The target is the Co2+/Mg2+ efflux protein ApaG from Bdellovibrionota.

Target sequence: MLVDTPYIATTKGIQVKVAPVYDEERSLPDQNLFIFMYAVEFINNSQLQVQLISRHWIIRNGRNEESIVTGAGVVGEQPILEPDMTYHYSSQCPLDTPSGSMRGHFEFQYQNGQKFKVEIPPFFLRLQDTLGNLSGLYNPIN

Starting minibinder sequence: MTQAEEMLEVLKEARKLVKKDPDGTVAFEENDGDTEAKVEFITPSGKKIFIKEFKSKGKKLPFLF

Computed backbone of the complex, before any changes:
Amino acid sequence: MLVDTPYIATTKGIQVKVAPVYDEERSLPDQNLFIFMYAVEFINNSQLQVQLISRHWIIRNGRNEESIVTGAGVVGEQPILEPDMTYHYSSQCPLDTPSGSMRGHFEFQYQNGQKFKVEIPPFFLRLQDTLGNLSGLYNPIN
Amino acid sequence: MTQAEEMLEVLKEARKLVKKDPDGTVAFEENDGDTEAKVEFITPSGKKIFIKEFKSKGKKLPFLF
């Protein structure tokens, strides 16, 4: 499966890819509700086991207003990634403008308990990013 | 009271607080294990103003980041 995303960053061997898509079905643009989905892929290219502990998002809307989101894990999980393992999840971001951006970091932990931040590549949330532009990751057929 | 209507209420209230105090921050704290989310406005002095709390059983909330 091919994911063509420019949003890629690597920190300490942990690669993060993000693919955003505007959700036309759940959005209510006449009421200023714009829902964006995004897929996230982690690849552990290091030689050490790591565990995802928490996420920290900085979200900016089209009026340059910023919000902070923190939470344990992702989608109710704190996955443990062995060397060469990948992990995927998807989620969503509500905005009150038709465009914006997201950035931030994940917090990971080595087996010895030492924590470190993994950068999230800053990405745009745009109406022009549609499901037709992405292979597989945003299309939950089945 | 749909989830979309609740989300719109949160965004509207957050907008009002940001307009009154542009140096404050809207903060979402999500507990993915129990599908809970709390939304607060944090003033520059660190005061927290409650906006909304969401709780659901089962899978994550639709707006969960």

All structures and binding effects described here were predicted by computation, not measured in a laboratory.

## Candidate 1: E29->R

Next to the starting design, the E29->R variant was predicted to bind about equally well. In the binder's first strand, both glutamate and arginine only grazed target T70, so the reversed charge had no obvious partner. Some backbone hydrogen bonds in the binder's C-terminal tail were rearranged, and the starting design remained the parent sequence.

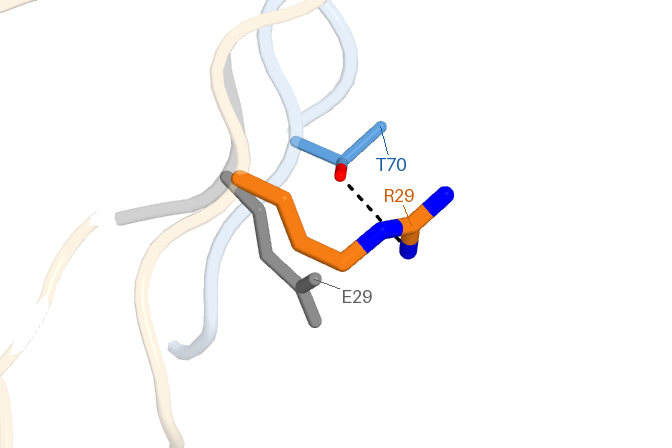
E29->R beside target T70, with the old side chain in gray, the new one in orange and the target in blue. The close-ups each come from a single predicted structure, whose polar contacts are dashed; the text follows the consensus of the predictions, so the two can differ.

## Candidate 2: A4->T

The A4->T variant was expected to bind much more tightly than the parent sequence. Near the start of the binder's first helix, alanine had hardly reached target L28 and L33, whereas threonine packed against L28. Farther away, binder V26 gained a backbone hydrogen bond with target E66, extending the pairing between binder and target strands. The slightly larger side chain may have seated the helix better, and T4 was carried forward.

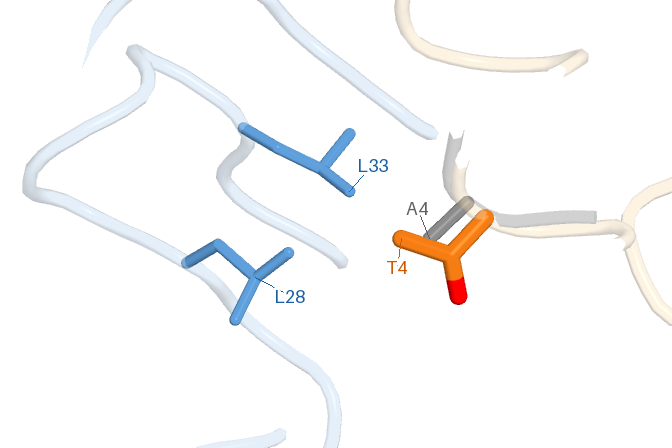
A4->T with target L28 and L33.

## Candidate 3: E29->F

The E29->F form gripped the target less tightly in the prediction. The ring did pack against target T70, which glutamate had only brushed, but the backbone bond between binder V26 and target E66 disappeared. New hydrogen bonds from binder Q3 and F65 evidently did not compensate. Covering a small, polar threonine was perhaps worth little, and E29 stayed.

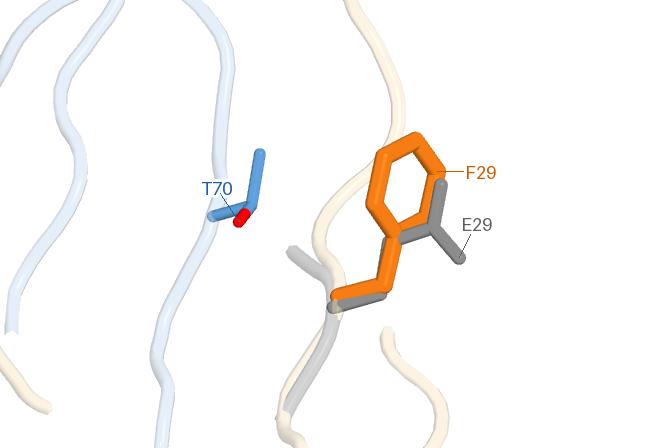
E29->F next to target T70.

## Candidate 4: E30->W

The calculations suggested that E30->W strengthened binding. This strand residue gave up its salt bridge with target R55 while keeping its backbone bond with target T70. Elsewhere, binder T25 gained packing and a hydrogen bond with target E66, and binder D34 settled against target G76, although the tail lost backbone bonds from P62 and L64.

Tryptophan made no new contact of its own, so I suspect an indirect benefit, perhaps because aromatic residues favor strand conformations. W30 joined T4 in the parent sequence.

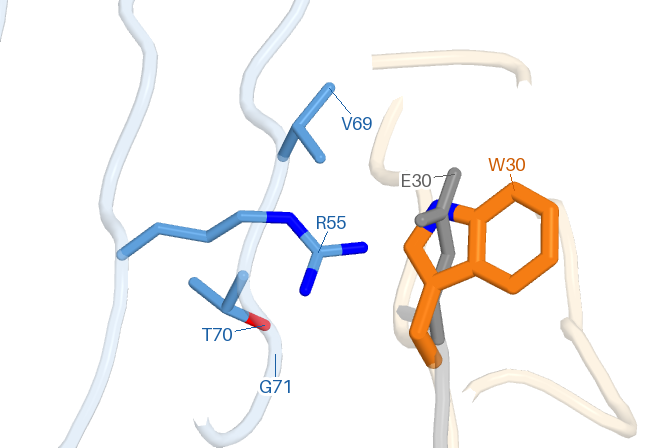
E30->W with target R55, V69, T70 and G71.

## Candidate 5: R15->Q

Compared with the parent sequence, the R15->Q variant was predicted to bind far worse. From the binder's first helix, arginine had formed a salt bridge with target E65 and packed against target R63, despite their like charges. The shorter, neutral glutamine did neither and hydrogen-bonded to target D96 instead. Binder T25 also lost its hydrogen bond to target E66, and binder V26 its packing on target S67. The salt bridge probably helped hold this end of the interface together, and R15 was retained.

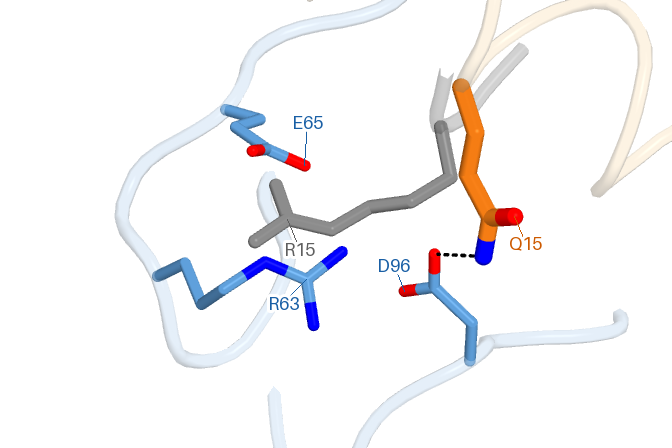
R15->Q among target R63, E65 and D96.

## Candidate 6: F28->V

The F28->V variant was expected to bind more weakly than the parent sequence. Like phenylalanine, valine kept the backbone bonds with target I68 and T70 and packed on target V69. However, the binder shifted: its T4 and L8 moved onto target P94, while its M7, L8 and L11 left target P94, Q31 and D96, respectively. The ring's bulk may have been needed to position the helix relative to the paired strands. The edit was dropped.

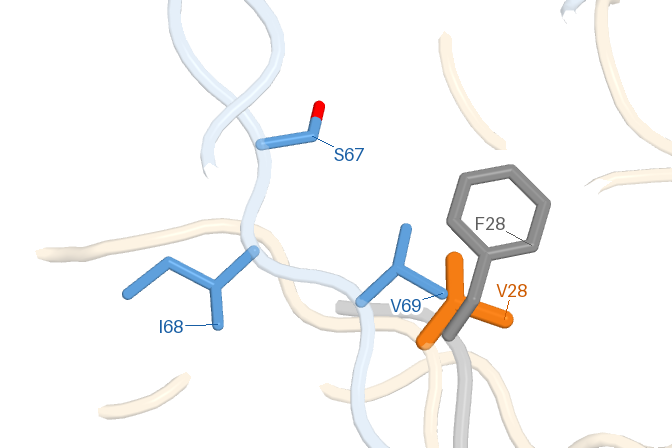
F28->V against target S67, I68 and V69.

## Candidate 7: R15->L

The R15->L form had a much weaker predicted grip. It could not be placed on the target with confidence, so there were no reliable new contacts to read. Leucine suits a helix but cannot form a salt bridge with target E65, which fitted the idea that this position needed its charge. The parent sequence was unchanged.

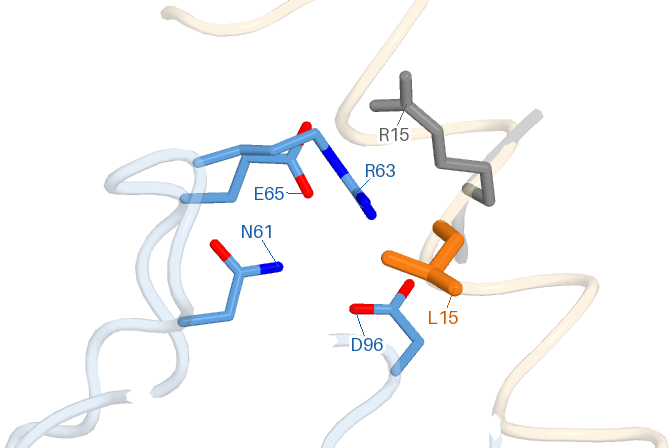
R15->L, with the variant laid onto the earlier design's pose, near target N61, R63, E65 and D96.

## Candidate 8: P62->L

By the calculations, P62->L left binding about the same. Proline and leucine alike made only glancing contact with target Q92. Their neighbors in the tail adjusted, with binder F63 packing on target I35 and P94, and binder L64 exchanging its packing on P94 for a backbone bond to target R55. The tail seemed to have several comparable ways of lying on the target, and P62 stayed.

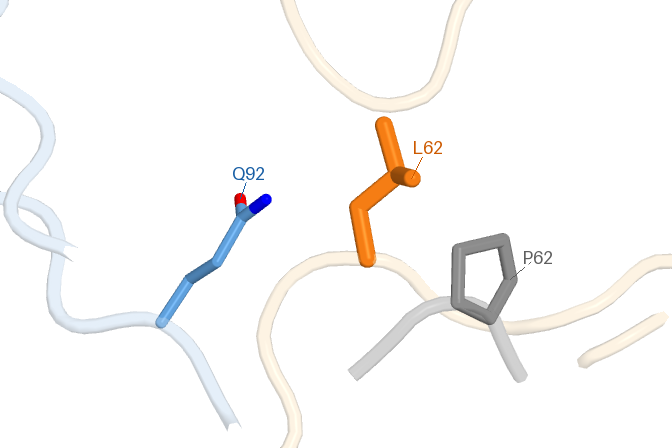
P62->L beside target Q92.

## Candidate 9: E29->R

Set against a parent sequence now carrying T4 and W30, the E29->R variant was predicted to bind far worse. Position 29 still only skimmed target T70, but binder T25 lost its hold on target E66, and binder D34 lost a hydrogen bond to the backbone of target V75. The local contacts did not explain those losses. An edit that had been neutral in the starting design was costly in this background, and it was not kept.

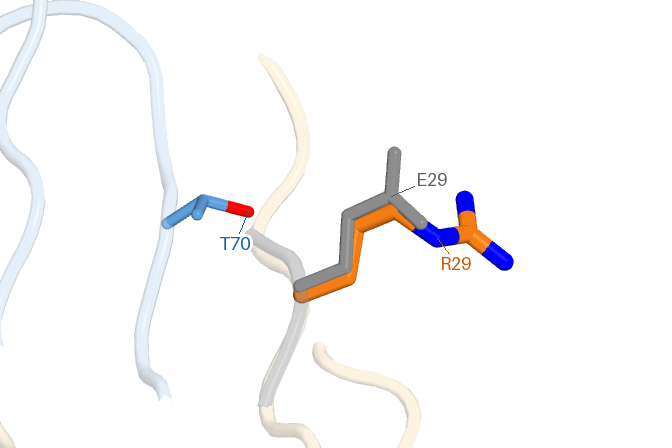
E29->R with target T70.

## Candidate 10: F63->L

The F63->L variant was expected to bind about as tightly as the parent sequence. Phenylalanine at this tail position had made a backbone hydrogen bond to target Q92, whereas leucine lay loosely near target R26, Q92 and C93. Neither the ring nor that bond appeared essential in this background. With nothing gained, F63 remained.

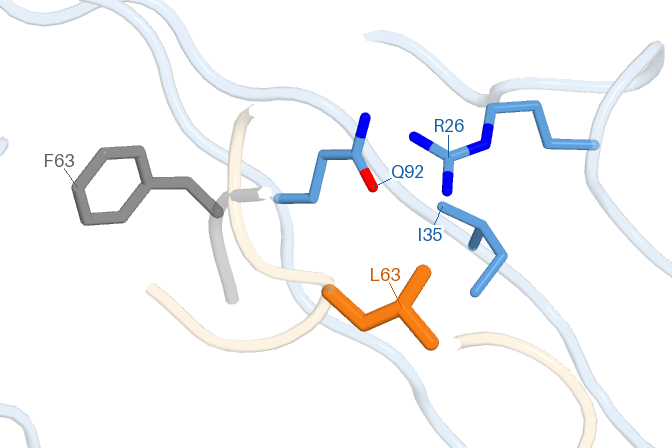
F63->L, with the old binder laid onto the new pose, near target R26, I35 and Q92.

## Candidate 11: V26->F

The V26->F form was modelled as holding the target far less tightly. Valine had packed on target S67 while its backbone paired with target E66 and I68, but the phenylalanine variant had no dependable docked position. A compact, beta-branched residue suits a closely paired strand, and my reading was that the ring did not fit. V26 was kept.

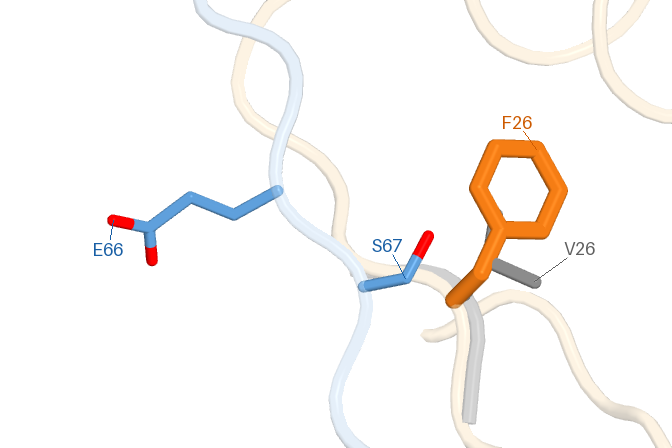
V26->F alongside target E66 and S67.

## Candidate 12: L11->M

The prediction for L11->M was little change in binding. Leucine in the first helix had packed on target D96, and the more flexible methionine reached target L33, P94 and L95 as well. Binder F65 also gained a backbone bond to target Y38. The broader contact brought no clear advantage, possibly because ordering a flexible side chain has a cost, and L11 stayed.

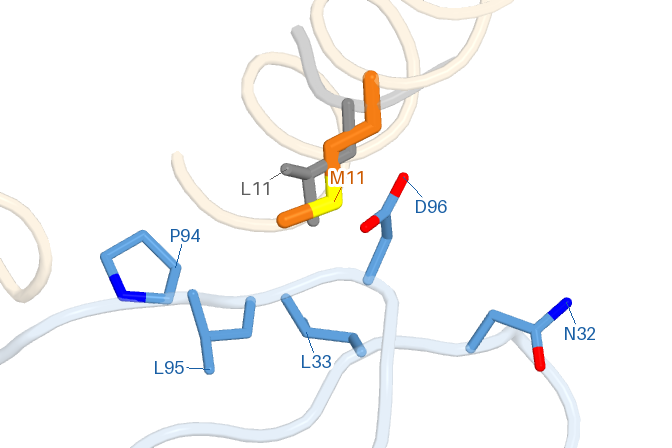
L11->M among target N32, L33, P94, L95 and D96.

## Candidate 13: T25->S

Relative to the parent sequence, the T25->S variant was predicted to bind about equally well. Serine preserved this strand residue's hydrogen bond and packing with target E66, while giving up the packing on target S67 and I68. That suggested the shared hydroxyl mattered more than threonine's extra methyl group. The edit was not adopted.

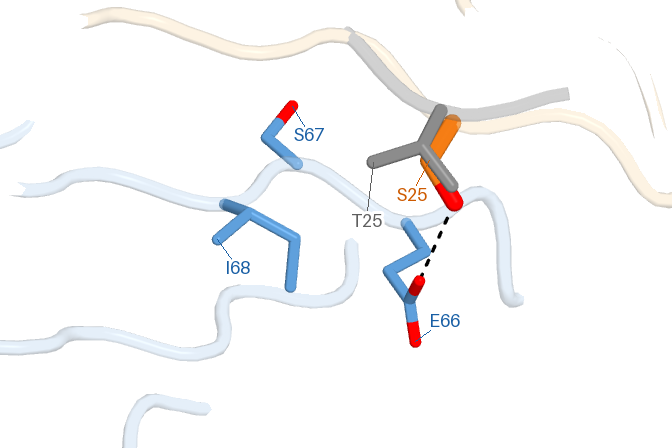
T25->S with target E66, S67 and I68.

## Candidate 14: R15->H

The R15->H variant was expected to bind much more weakly than the parent sequence. Histidine still packed on target R63 and hydrogen-bonded to both R63 and E65, but the salt bridge was gone. So were binder T25's contacts with target E66 and binder D34's bond to the backbone of target V75.

Histidine is short and mostly uncharged at neutral pH. Together with glutamine and leucine, it implied that hydrogen bonding and packing could not replace a long, positive side chain here. R15 stayed.

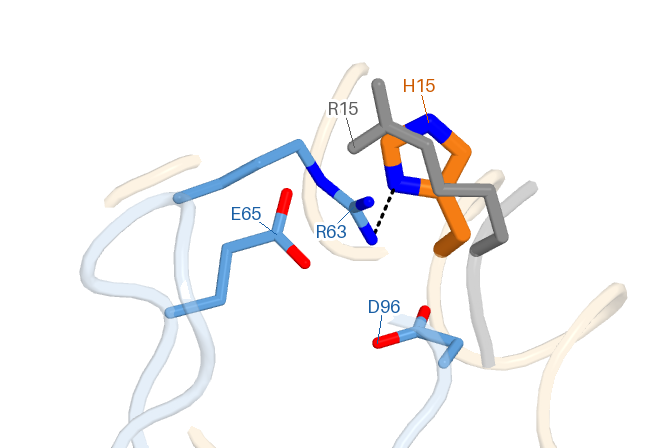
R15->H with target R63, E65 and D96.

## Candidate 15: G33->L

The G33->L form had a looser computed grip on the target. In the loop after the binder's first strand, leucine came no nearer to packing on target G76 than glycine had, and binder T25 lost its hydrogen bond to target E66. Glycine allows backbone angles that leucine disfavors, so the edit may have strained the loop for no return. It was discarded.

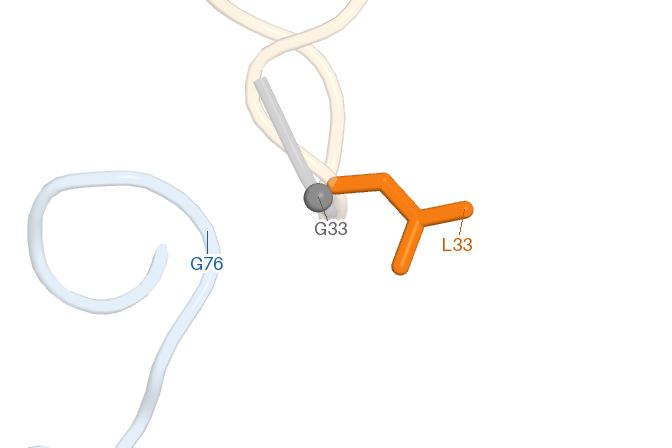
G33->L near target G76.

## Candidate 16: F28->W

The modelling indicated that F28->W strengthened binding. Tryptophan kept the same backbone bonds with target I68 and T70 and the packing on target V69. Elsewhere, binder Q3 hydrogen-bonded to target Q92, and binder P62 gained a backbone bond to Q92 and packing on target R26, while binder D34 stopped packing on target G76.

Valine, phenylalanine and tryptophan all touched the same residues, yet predicted binding rose with size. I inferred that bulk here helped position the rest of the binder. W28 entered the parent sequence.

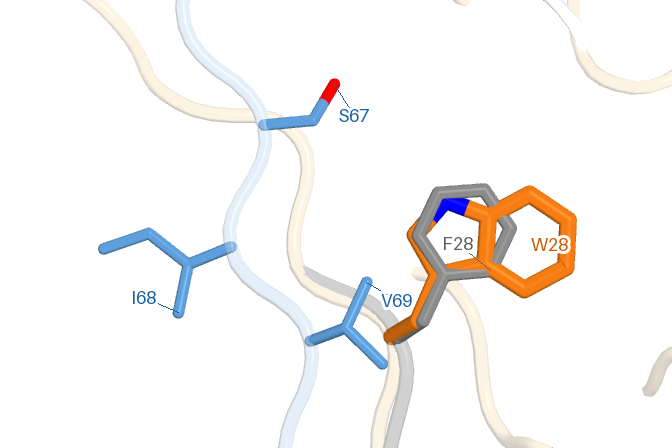
F28->W against target S67, I68 and V69.

## Candidate 17: L64->T

Next to the parent sequence, the L64->T variant was predicted to bind worse. Leucine in the tail had packed on target Q92 and P94, whereas threonine offered only a backbone bond to target S91. Binder W30 and F65 picked up some packing, but binder Q3, P62 and F63 lost contacts with target Q92, R26 and V75, respectively. The smaller, more polar residue probably anchored the tail less well, and L64 was retained.

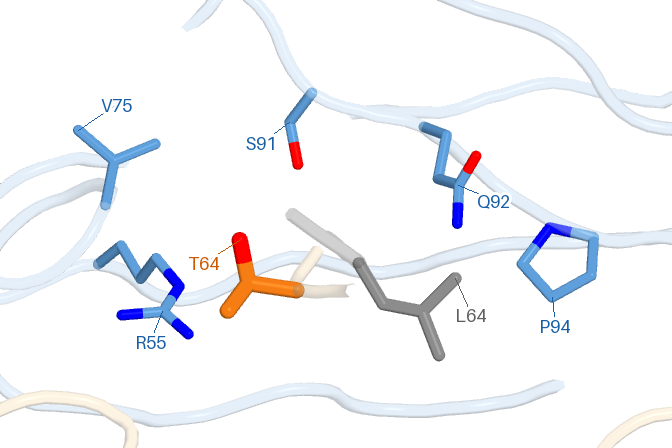
L64->T with target R55, V75, S91, Q92 and P94.

## Candidate 18: W30->F

The W30->F variant was expected to bind about as tightly as the parent sequence. Phenylalanine kept the backbone bond with target T70 and added packing on target V69. Binder T4 regained packing on target L28, while binder Q3, D34 and P62 each gave up a contact. Either aromatic residue seemed to serve, and W30 stayed.

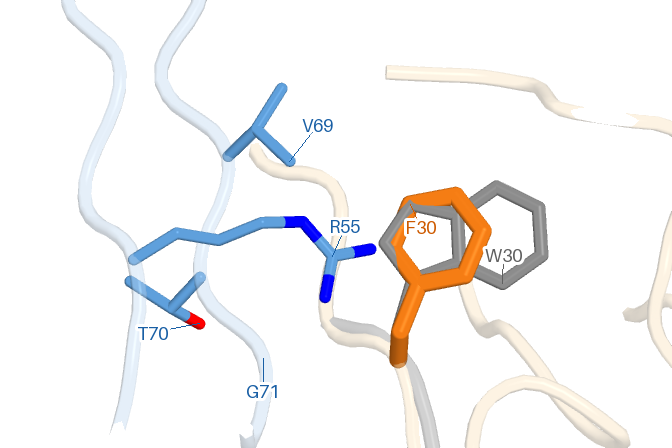
W30->F with target R55, V69, T70 and G71.

## The final design and the target's preferences

The best design was candidate 16, carrying A4->T, F28->W and E30->W. It was predicted to bind far better than the starting design, with a confidently modelled interface.

Final sequence: MTQTEEMLEVLKEARKLVKKDPDGTVAWEWNDGDTEAKVEFITPSGKKIFIKEFKSKGKKLPFLF

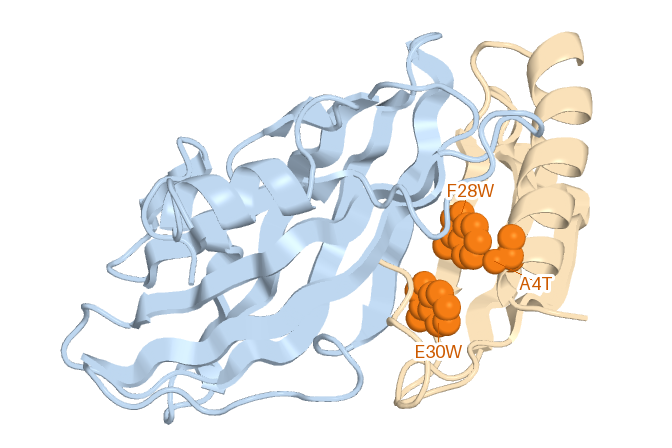
The whole final complex, with the target in pale blue, the binder in pale orange and the side chains that differ from the start as orange spheres.

The predictions favored a binder strand paired through its backbone with target E66, I68 and T70. Along that strand, they favored a compact valine at binder position 26, a large aromatic at 28, and either tryptophan or phenylalanine at 30. Threonine and serine both served at 25, hydrogen-bonding to target E66. Glycine was preferred to leucine at 33, and next to it binder D34 formed a salt bridge with target R55 in the final model.

On the helix, the predictions favored arginine at 15, reaching target E65, and threonine over alanine at 4, near target L28. Binder M7, L8 and L11 lay against target P94, L33 and D96, with methionine also tolerated at 11. In the tail, leucine was favored over threonine at 64, against target Q92 and P94. The unedited F65 packed on target I59, V69, C93 and P94, while positions 62 and 63 each accepted leucine.

The costliest edits in the predictions were replacing R15, putting a ring at 26 and, once T4 and W30 were present, placing arginine at 29. Valine at 28 and phenylalanine at 29 were also disfavored. Extra contact at the edited residue was a poor guide on its own, and the favored edits all preserved the strand pairing while adding contacts elsewhere.